# Shaping a minibinder for a START domain-containing protein

Exposed tryptophans and prolines give a binder something greasy to hold, but when they lie among charged residues and open stretches of backbone, covering them can also strip water from polar groups. That was the chemical problem at this site, a patch made mostly of loops and helix on a START domain-containing protein from Vibrionaceae.

The target sequence, possibly one domain of the protein: MNKPLCSLALSALIVSAHSLASSNLYWQFEGDSEGISVYSREHTDGLVEIKTQMFTPTSYGAFLTLLEDSENVPNWVDNVSSSRVLNQLSPTENIVYTQFSAPWPAKDRDMVTYSRYTQDELGFTLTITDAPPATFPLQEGYIRIESVNAQWQLQKLTSGTTLIEYTAFADPGGALPNWLINKLAKESARKTFENLKAQLPRYQAFQHPNVEESPKQSAVLE

The starting minibinder, 83 residues long: MKSKLEIAKEIMKEFEEFEEEDFDNNKKLYELYEKFYDIIGGIDVPEISEESIKKYSRSLKKRLYNFLKNLLKEYIEYLEEEQ

Structure prediction before any mutation:
């Protein structure tokens, strides 16, 4: 059925449009709680890019199946009210429309994103960027998030545990102060990963035709 | 000169002094909103005017008050941690 690749902004934030340039080579550790680690690095405009990591038993297939379960996305991605696929461009690429709830009186946000995933010997990578402006018309009552740059990276370890890493930066539009945007982004990242950890077991029995669980570099020598 | 933290705490005291009957005073609620807006650096919310507040139900006025108070509390905590 219509199960989108989830395009995730880790926060429903409100920010003025700005130019993005990062000069910070190092991630700053923000804390660890219950095995979920959060890092940040600053952009020159005072906004931060957030990186969130955890180790949890899961497979690439389970994770991808969870992401494609678009009706369940609001149950684990913080502040998402709806998500749906607008266009499936290929087996591994799609366009997704996502709506976020903001606490009243702040305006709700939406975004239109292009998602693509790949797999190599190092792991599974899903990239998310904002789609071209003409892809889906502006919606009344929503502020369109315009500068989305996010990445999921999964690396299955020999122990059977998987490293899940999410790196995200988005300009949510509007005029919230940077201190608030950064605070909400960090809190939203932690909440989303807590919920992700709780949700993944529901999908453990699923295999996904578009991913391999054991990376292969060459044929077995025999 | 007063720091942003000192000013924010003064505004919080005005929130704490706001009484149940003050929700019938649209101007007083609007003045709280204005002070909040000035100190926190602007929020992407619908433009809120005294005329807009006159049209709000009492329930919606309380919701606005609670939203502003909670956000100011978080801002004060942020300012305290920054120093």

A script made each candidate from the best design so far, called the reference. All structures and changes in binding came from computation, not from experiment.

## 1. L60W and F67I

The first pair of substitutions was predicted to be deleterious. Both lay in the binder's fifth helix, where one added an aromatic side chain and the other removed one. Neither the starting design nor the candidate could be placed reliably on the target, so contacts offered no explanation.

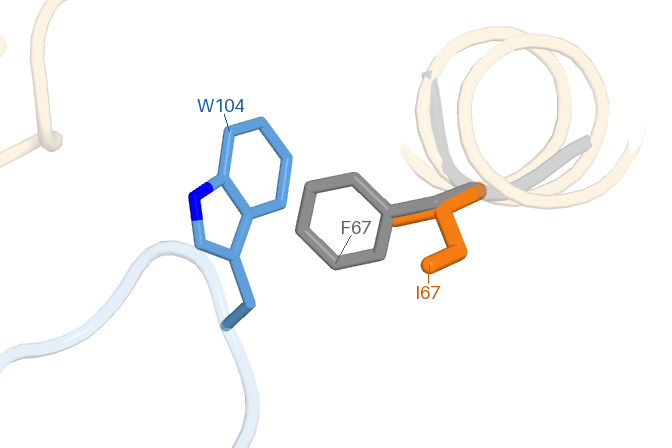
F67I near target Trp104, with the old binder overlaid on the new pose, the old side chain in gray, the new one in orange and the target residue in blue. In every panel, a dashed line is a polar contact in that particular model; only those that persist from model to model count as bonds in the text.

## 2. I40V and E74A

These substitutions were also predicted to be deleterious. They trimmed a methyl group from the binder's third helix and removed a negative charge from the fifth. The binding geometry remained uncertain, and with it the cause.

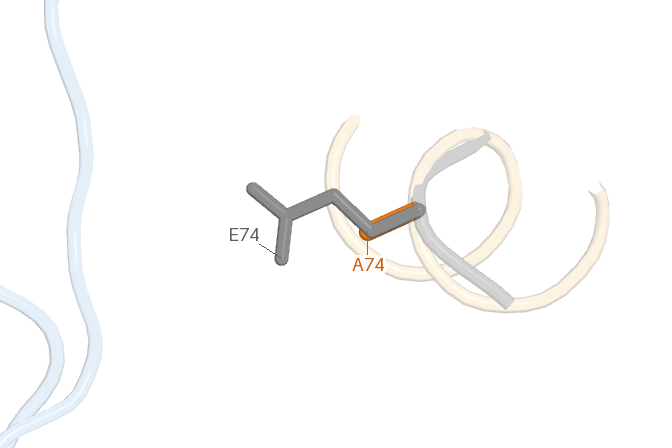
E74A, with the old binder overlaid on the new pose and no target residue near enough to draw.

## 3. L64A and F67H

The prediction for L64A with F67H was deleterious. Both made the fifth helix less hydrophobic, but without a trustworthy pose, no particular contact could be blamed. The starting design remained the reference.

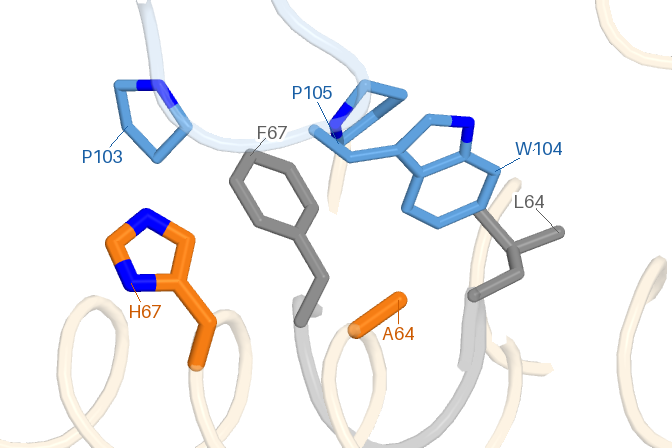
L64A and F67H with target Pro103, Trp104 and Pro105.

## 4. I40V and L71I

Paired with L71I, I40V was predicted to be beneficial. The binder now had a defined pose, in which its Val40 grazed target Trp179 and its Ile71, on the fifth helix, rested against target Leu5. Isoleucine branches closer to the backbone than leucine, which may have improved the fit, though neither substitution was tested alone. Both were carried forward.

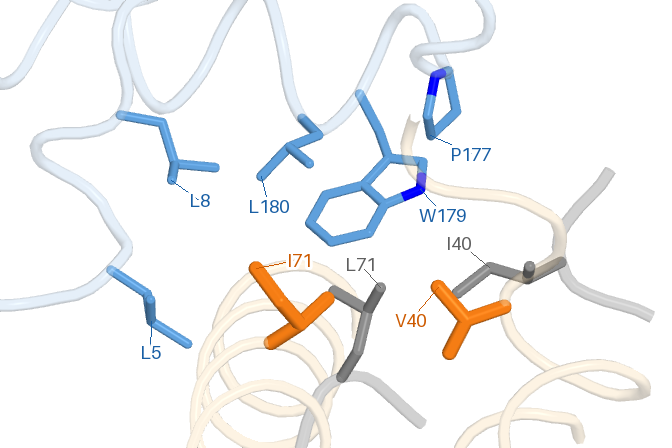
I40V and L71I with target Leu5, Leu8, Pro177, Trp179 and Leu180.

## 5. F67L

On its own, F67L was predicted to be strongly deleterious. In the reference, binder Phe67 lay against target Leu5, Pro105 and Ala106; with leucine, the binder no longer had a reliable placement. Aromatic rings stack well on proline, so the position probably needed phenylalanine's broad, flat face as well as its hydrophobicity.

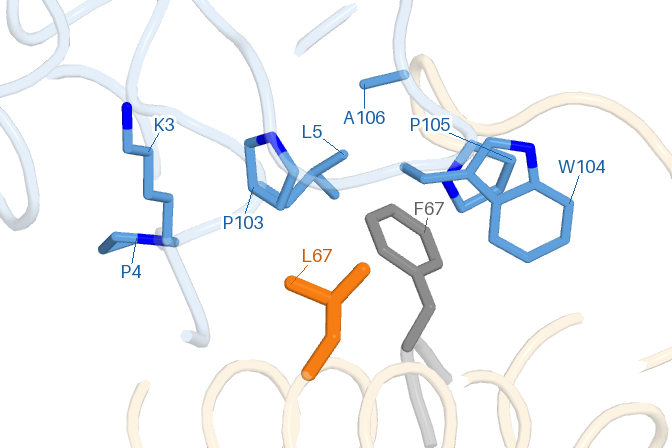
F67L with target residues including Leu5, Pro103, Trp104, Pro105 and Ala106.

## 6. G42P

The loop substitution G42P was predicted to be beneficial and joined the reference. Like the glycine before it, binder Pro42 only brushed target Ala175 and Pro177, while binder Glu74 lost a contact with target Cys6. The contacts therefore did not explain the gain. Proline may have stiffened the loop, lowering the cost of ordering it against the target.

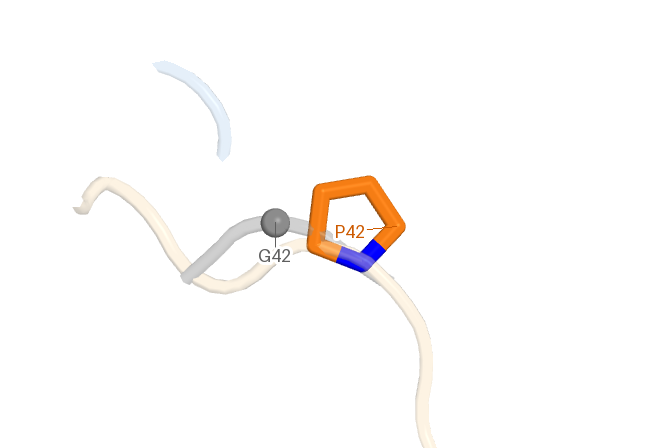
G42P, with no target residue near enough to draw.

## 7. E74D and Y78W

Together, E74D and Y78W were predicted to be deleterious. Binder Glu74 and Tyr78, late in the fifth helix, had both touched target Trp179 and Lys183. The shorter aspartate kept those contacts but lost the salt bridge to Lys183, and Trp78 met only Trp179. Elsewhere, binder Ile71 gained contact with target Trp179, while binder Tyr56 left target Trp104. Either substitution could have been responsible.

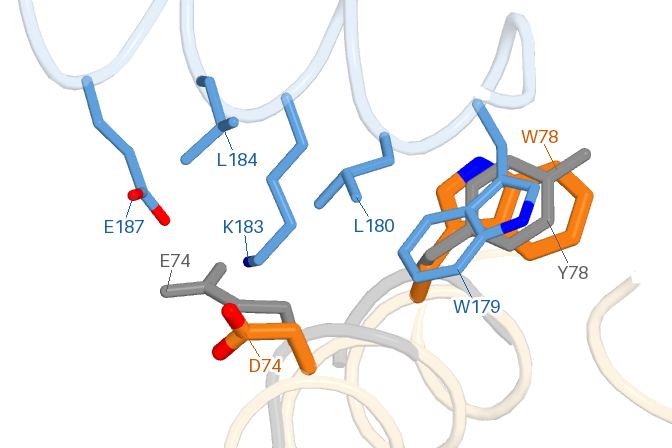
E74D and Y78W with target Trp179, Leu180, Lys183, Leu184 and Glu187.

## 8. L60A and Y75R

This candidate was predicted to be strongly deleterious. Binder Leu60 had leaned on target Trp104, and binder Tyr75 on target Trp179. Shrinking one and charging the other left no dependable pose, perhaps because packing suffered at both ends of the fifth helix, though the two effects could not be separated.

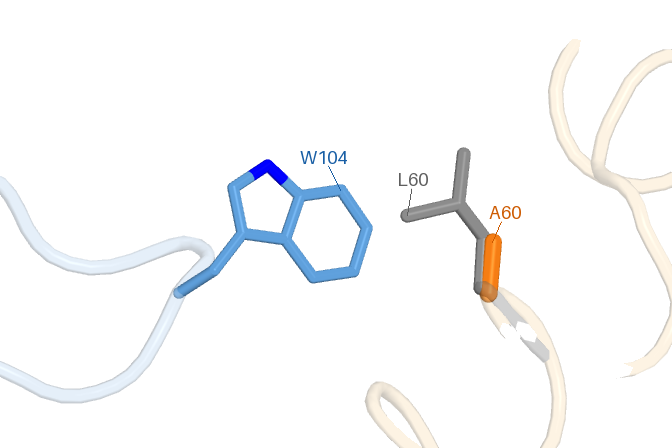
L60A near target Trp104, with the candidate overlaid on the reference pose.

## 9. E74N and Y75I

A strongly deleterious effect was predicted for E74N with Y75I, and the pose again became uncertain. Asparagine lacked the charge that had paired with target Lys183, while isoleucine lacked the ring that had met target Trp179. Both are also less than ideal helix formers, so the cost may have been partly structural.

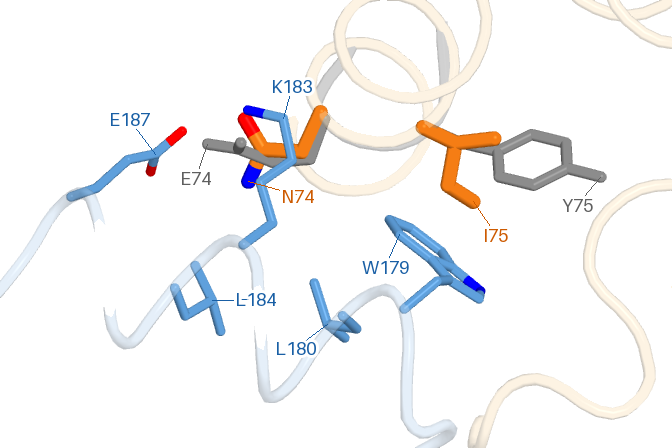
E74N and Y75I near target Trp179, Lys183 and Glu187, with the candidate overlaid on the reference pose.

## 10. S52E and Y78K

Introducing these two charges was predicted to be strongly deleterious, and the candidate could not be placed with confidence. Binder Ser52, in the fourth helix, had made no consistent target contact, whereas binder Tyr78 had covered parts of target Trp179 and Lys183. That made the lost ring the likelier cause, without clearing S52E.

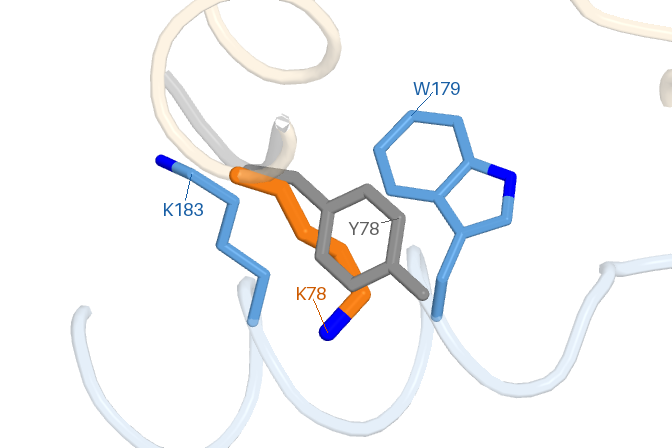
Y78K near target Trp179 and Lys183, with the candidate overlaid on the reference pose.

## 11. V45T and P46V

These neighboring loop substitutions were predicted to be strongly beneficial. Binder Thr45 kept valine's contact with target Pro105 and added Ala106. Binder Pro46 had lacked a steady partner, but Val46 nestled against target Trp104 and Pro105 and formed a backbone hydrogen bond with Pro105.

Nearby, binder Asp44 gained a backbone hydrogen bond with target Lys107 and contact with target Ile143, while binder Ile43 took over its contact with target Leu176. Binder Ile71 lost touch with target Leu180, and binder Glu77 was no longer near the like-charged target Glu187.

Proline has no backbone NH to donate, so replacing it plausibly let the loop pair with the target's backbone, although threonine's share was not isolated. Both substitutions were carried forward.

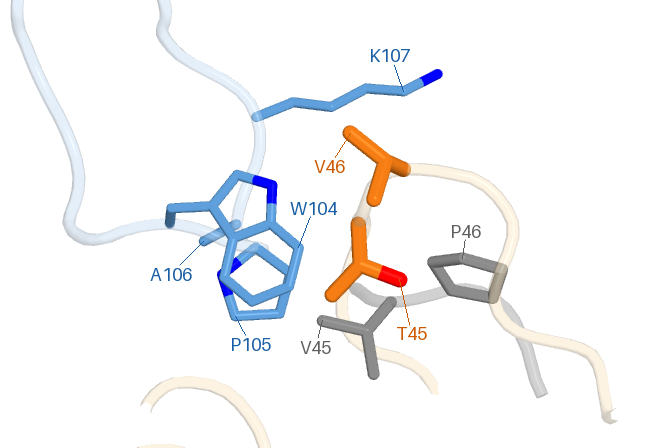
V45T and P46V with target Trp104, Pro105, Ala106 and Lys107.

## 12. I71W and E74D

Against the new reference, this pair was predicted to be strongly deleterious. Binder Ile71 had sat against target Trp179, whereas the bulkier Trp71 met target Pro4, Leu5 and Leu180. Binder Asp74 again lacked the salt bridge to target Lys183. In the binder's loop, Ile43 lost target Leu176 and Leu180, and Thr45 lost target Ala106, suggesting that the large ring had nudged the binder out of position.

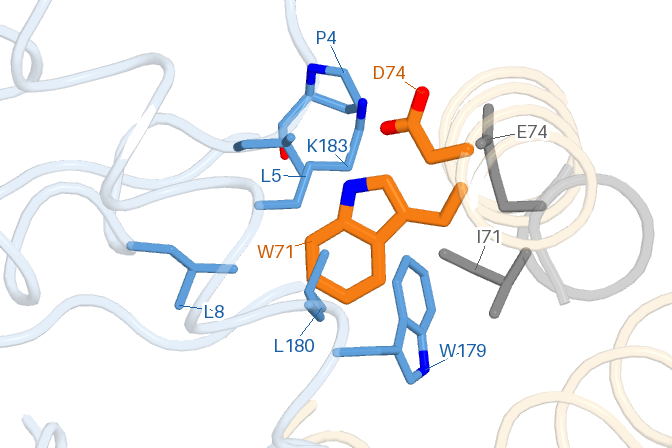
I71W and E74D with target Pro4, Leu5, Leu8, Trp179, Leu180 and Lys183.

## 13. L60D

L60D was predicted to be neutral and was not retained. Aspartate still touched target Trp104, as leucine had, although binder Leu64 lost that tryptophan and binder Ile43 lost target Leu180. Tolerance of a charge suggested that position 60 lay at the water-exposed rim of the interface.

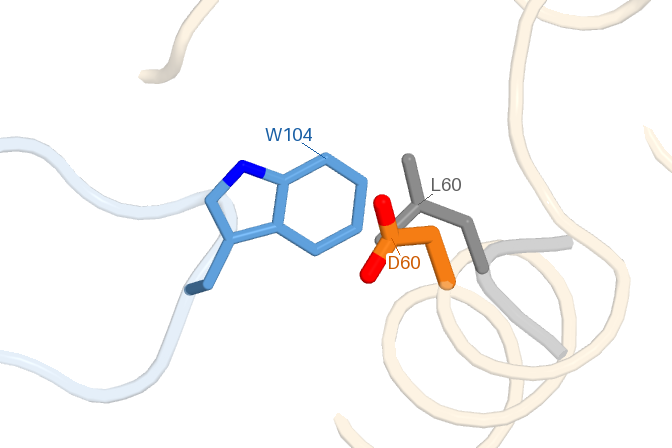
L60D beside target Trp104.

## 14. P42V and D44E

Changing the loop with P42V and D44E was predicted to be deleterious. Binder Val42 preserved proline's contact with target Ala175. Binder Glu44 kept the hydrogen bonds to Ala175 but traded a salt bridge with target Arg109 for one with Lys107, losing the backbone bond to Lys107 and the packing against target Gly174 and Ala175. The longer acid may have fitted less snugly, and removing proline may have loosened the loop.

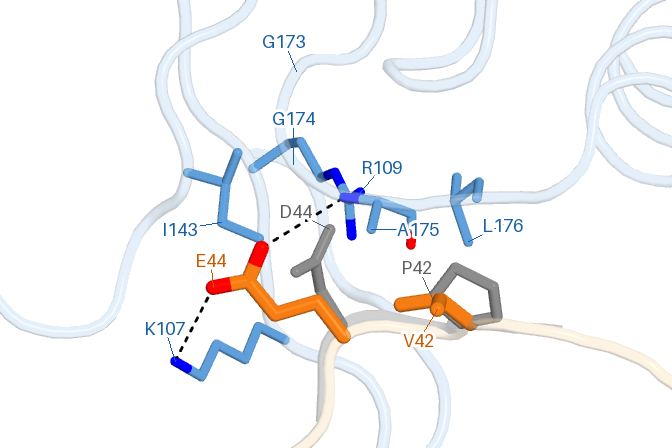
P42V and D44E with target residues including Lys107, Arg109, Ile143, Gly174 and Ala175.

## 15. L60M and L64T

The combination was predicted to be strongly deleterious. Binder Met60 maintained contact with target Trp104. Binder Thr64 still touched target Pro105 but replaced leucine's packing against Trp104 with a hydrogen bond, and binder Ile43 lost target Leu180. Since position 60 had tolerated aspartate, reduced hydrophobic coverage at position 64 seemed the likelier cause.

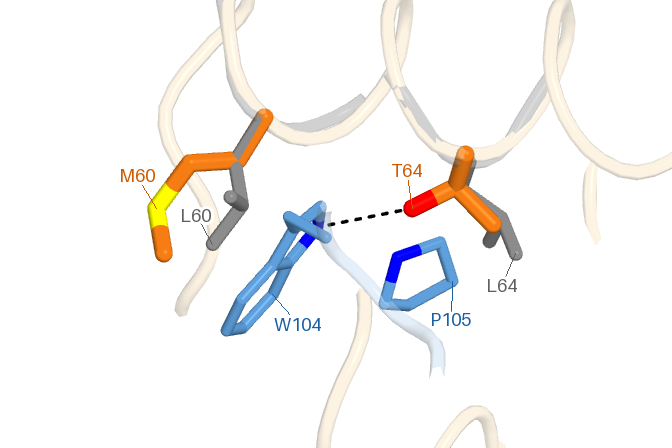
L60M and L64T near target Trp104 and Pro105, with the old binder overlaid on the new pose.

## 16. Y37F and E74M

For Y37F with E74M, the prediction was neutral, leaving the reference unchanged. Position 37, in the binder's third helix, had no lasting target contact either way. Binder Met74 stayed against target Trp179 and Lys183, shedding both the salt bridge and the like-charge proximity to target Glu187, while binder Ile71 regained target Leu180. These effects may have cancelled, suggesting that reach mattered more than charge at position 74.

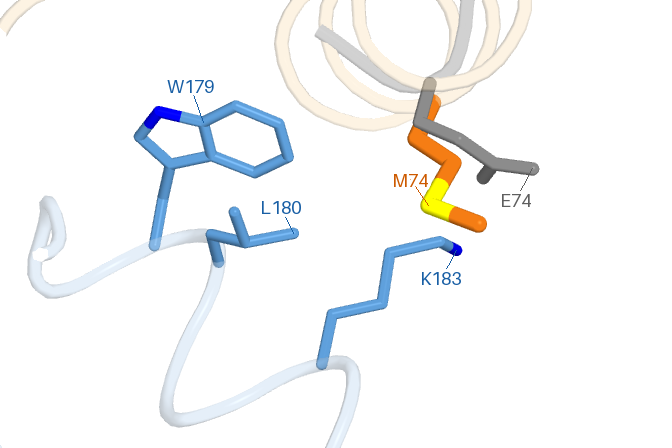
E74M with target Trp179, Leu180 and Lys183.

## 17. P42F and Y75W

These larger aromatic side chains were predicted to be strongly deleterious. Binder Phe42 still met target Ala175, and binder Trp75 still met target Trp179, so the contacts left the result unexplained. Crowding and lost loop rigidity were both possible.

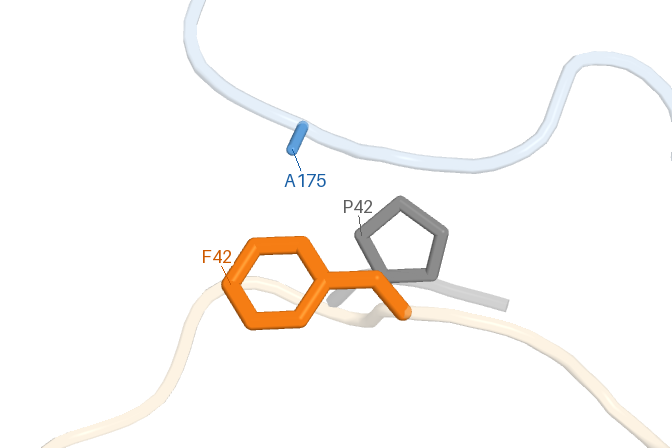
P42F beside target Ala175.

## The resulting design

Candidate 11 was the best overall, carrying I40V, G42P, V45T, P46V and L71I. It was predicted to bind far better than the starting design, with a confidently modelled interface.

Its sequence: MKSKLEIAKEIMKEFEEFEEEDFDNNKKLYELYEKFYDIVGPIDTVEISEESIKKYSRSLKKRLYNFLKNILKEYIEYLEEEQ

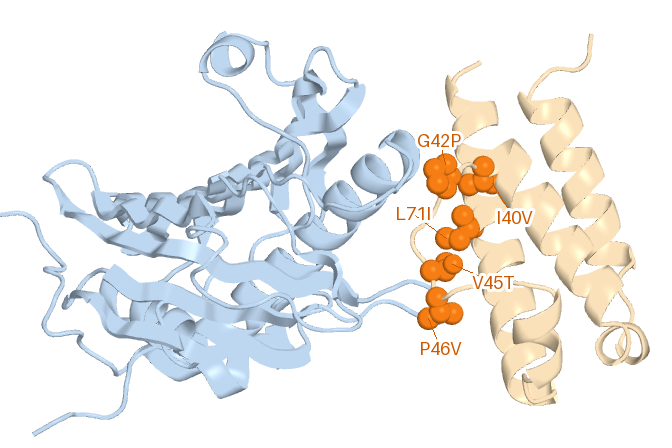
The final complex, with the target in pale blue, the binder in pale orange and side chains that differ from the start as orange spheres.

## What this target wants from a binder

The predictions favored a binder loop that paired with the target's exposed backbone. Binder Asp44 hydrogen-bonded to target Lys107 and Ala175 while its short acidic side chain met Arg109, and binder Val46 bonded to target Pro105. Hydrophobic Ile43 and compact Thr45 supplied packing alongside them. Proline's value appeared to depend on its place: it was favored at binder position 42, whereas position 46 seemed to need a free backbone NH.

They also favored a helix presenting hydrophobic side chains to both target tryptophans. Binder Leu64 and aromatic Phe67 covered the target loop from Pro103 to Ala106, supported by binder Ile48, Tyr56, Arg63 and the more tolerant position 60. Binder Ile71, Tyr75 and Tyr78 gathered around target Trp179, together with a long side chain, glutamate or methionine, at position 74.

The clearest thing to avoid was losing the ring at binder position 67. Less directly, because the substitutions came in pairs, the predictions argued against shortening positions 64 or 74, lengthening Asp44, putting positive charges at 75 or 78, and adding tryptophan's bulk at 71, 75 or 78.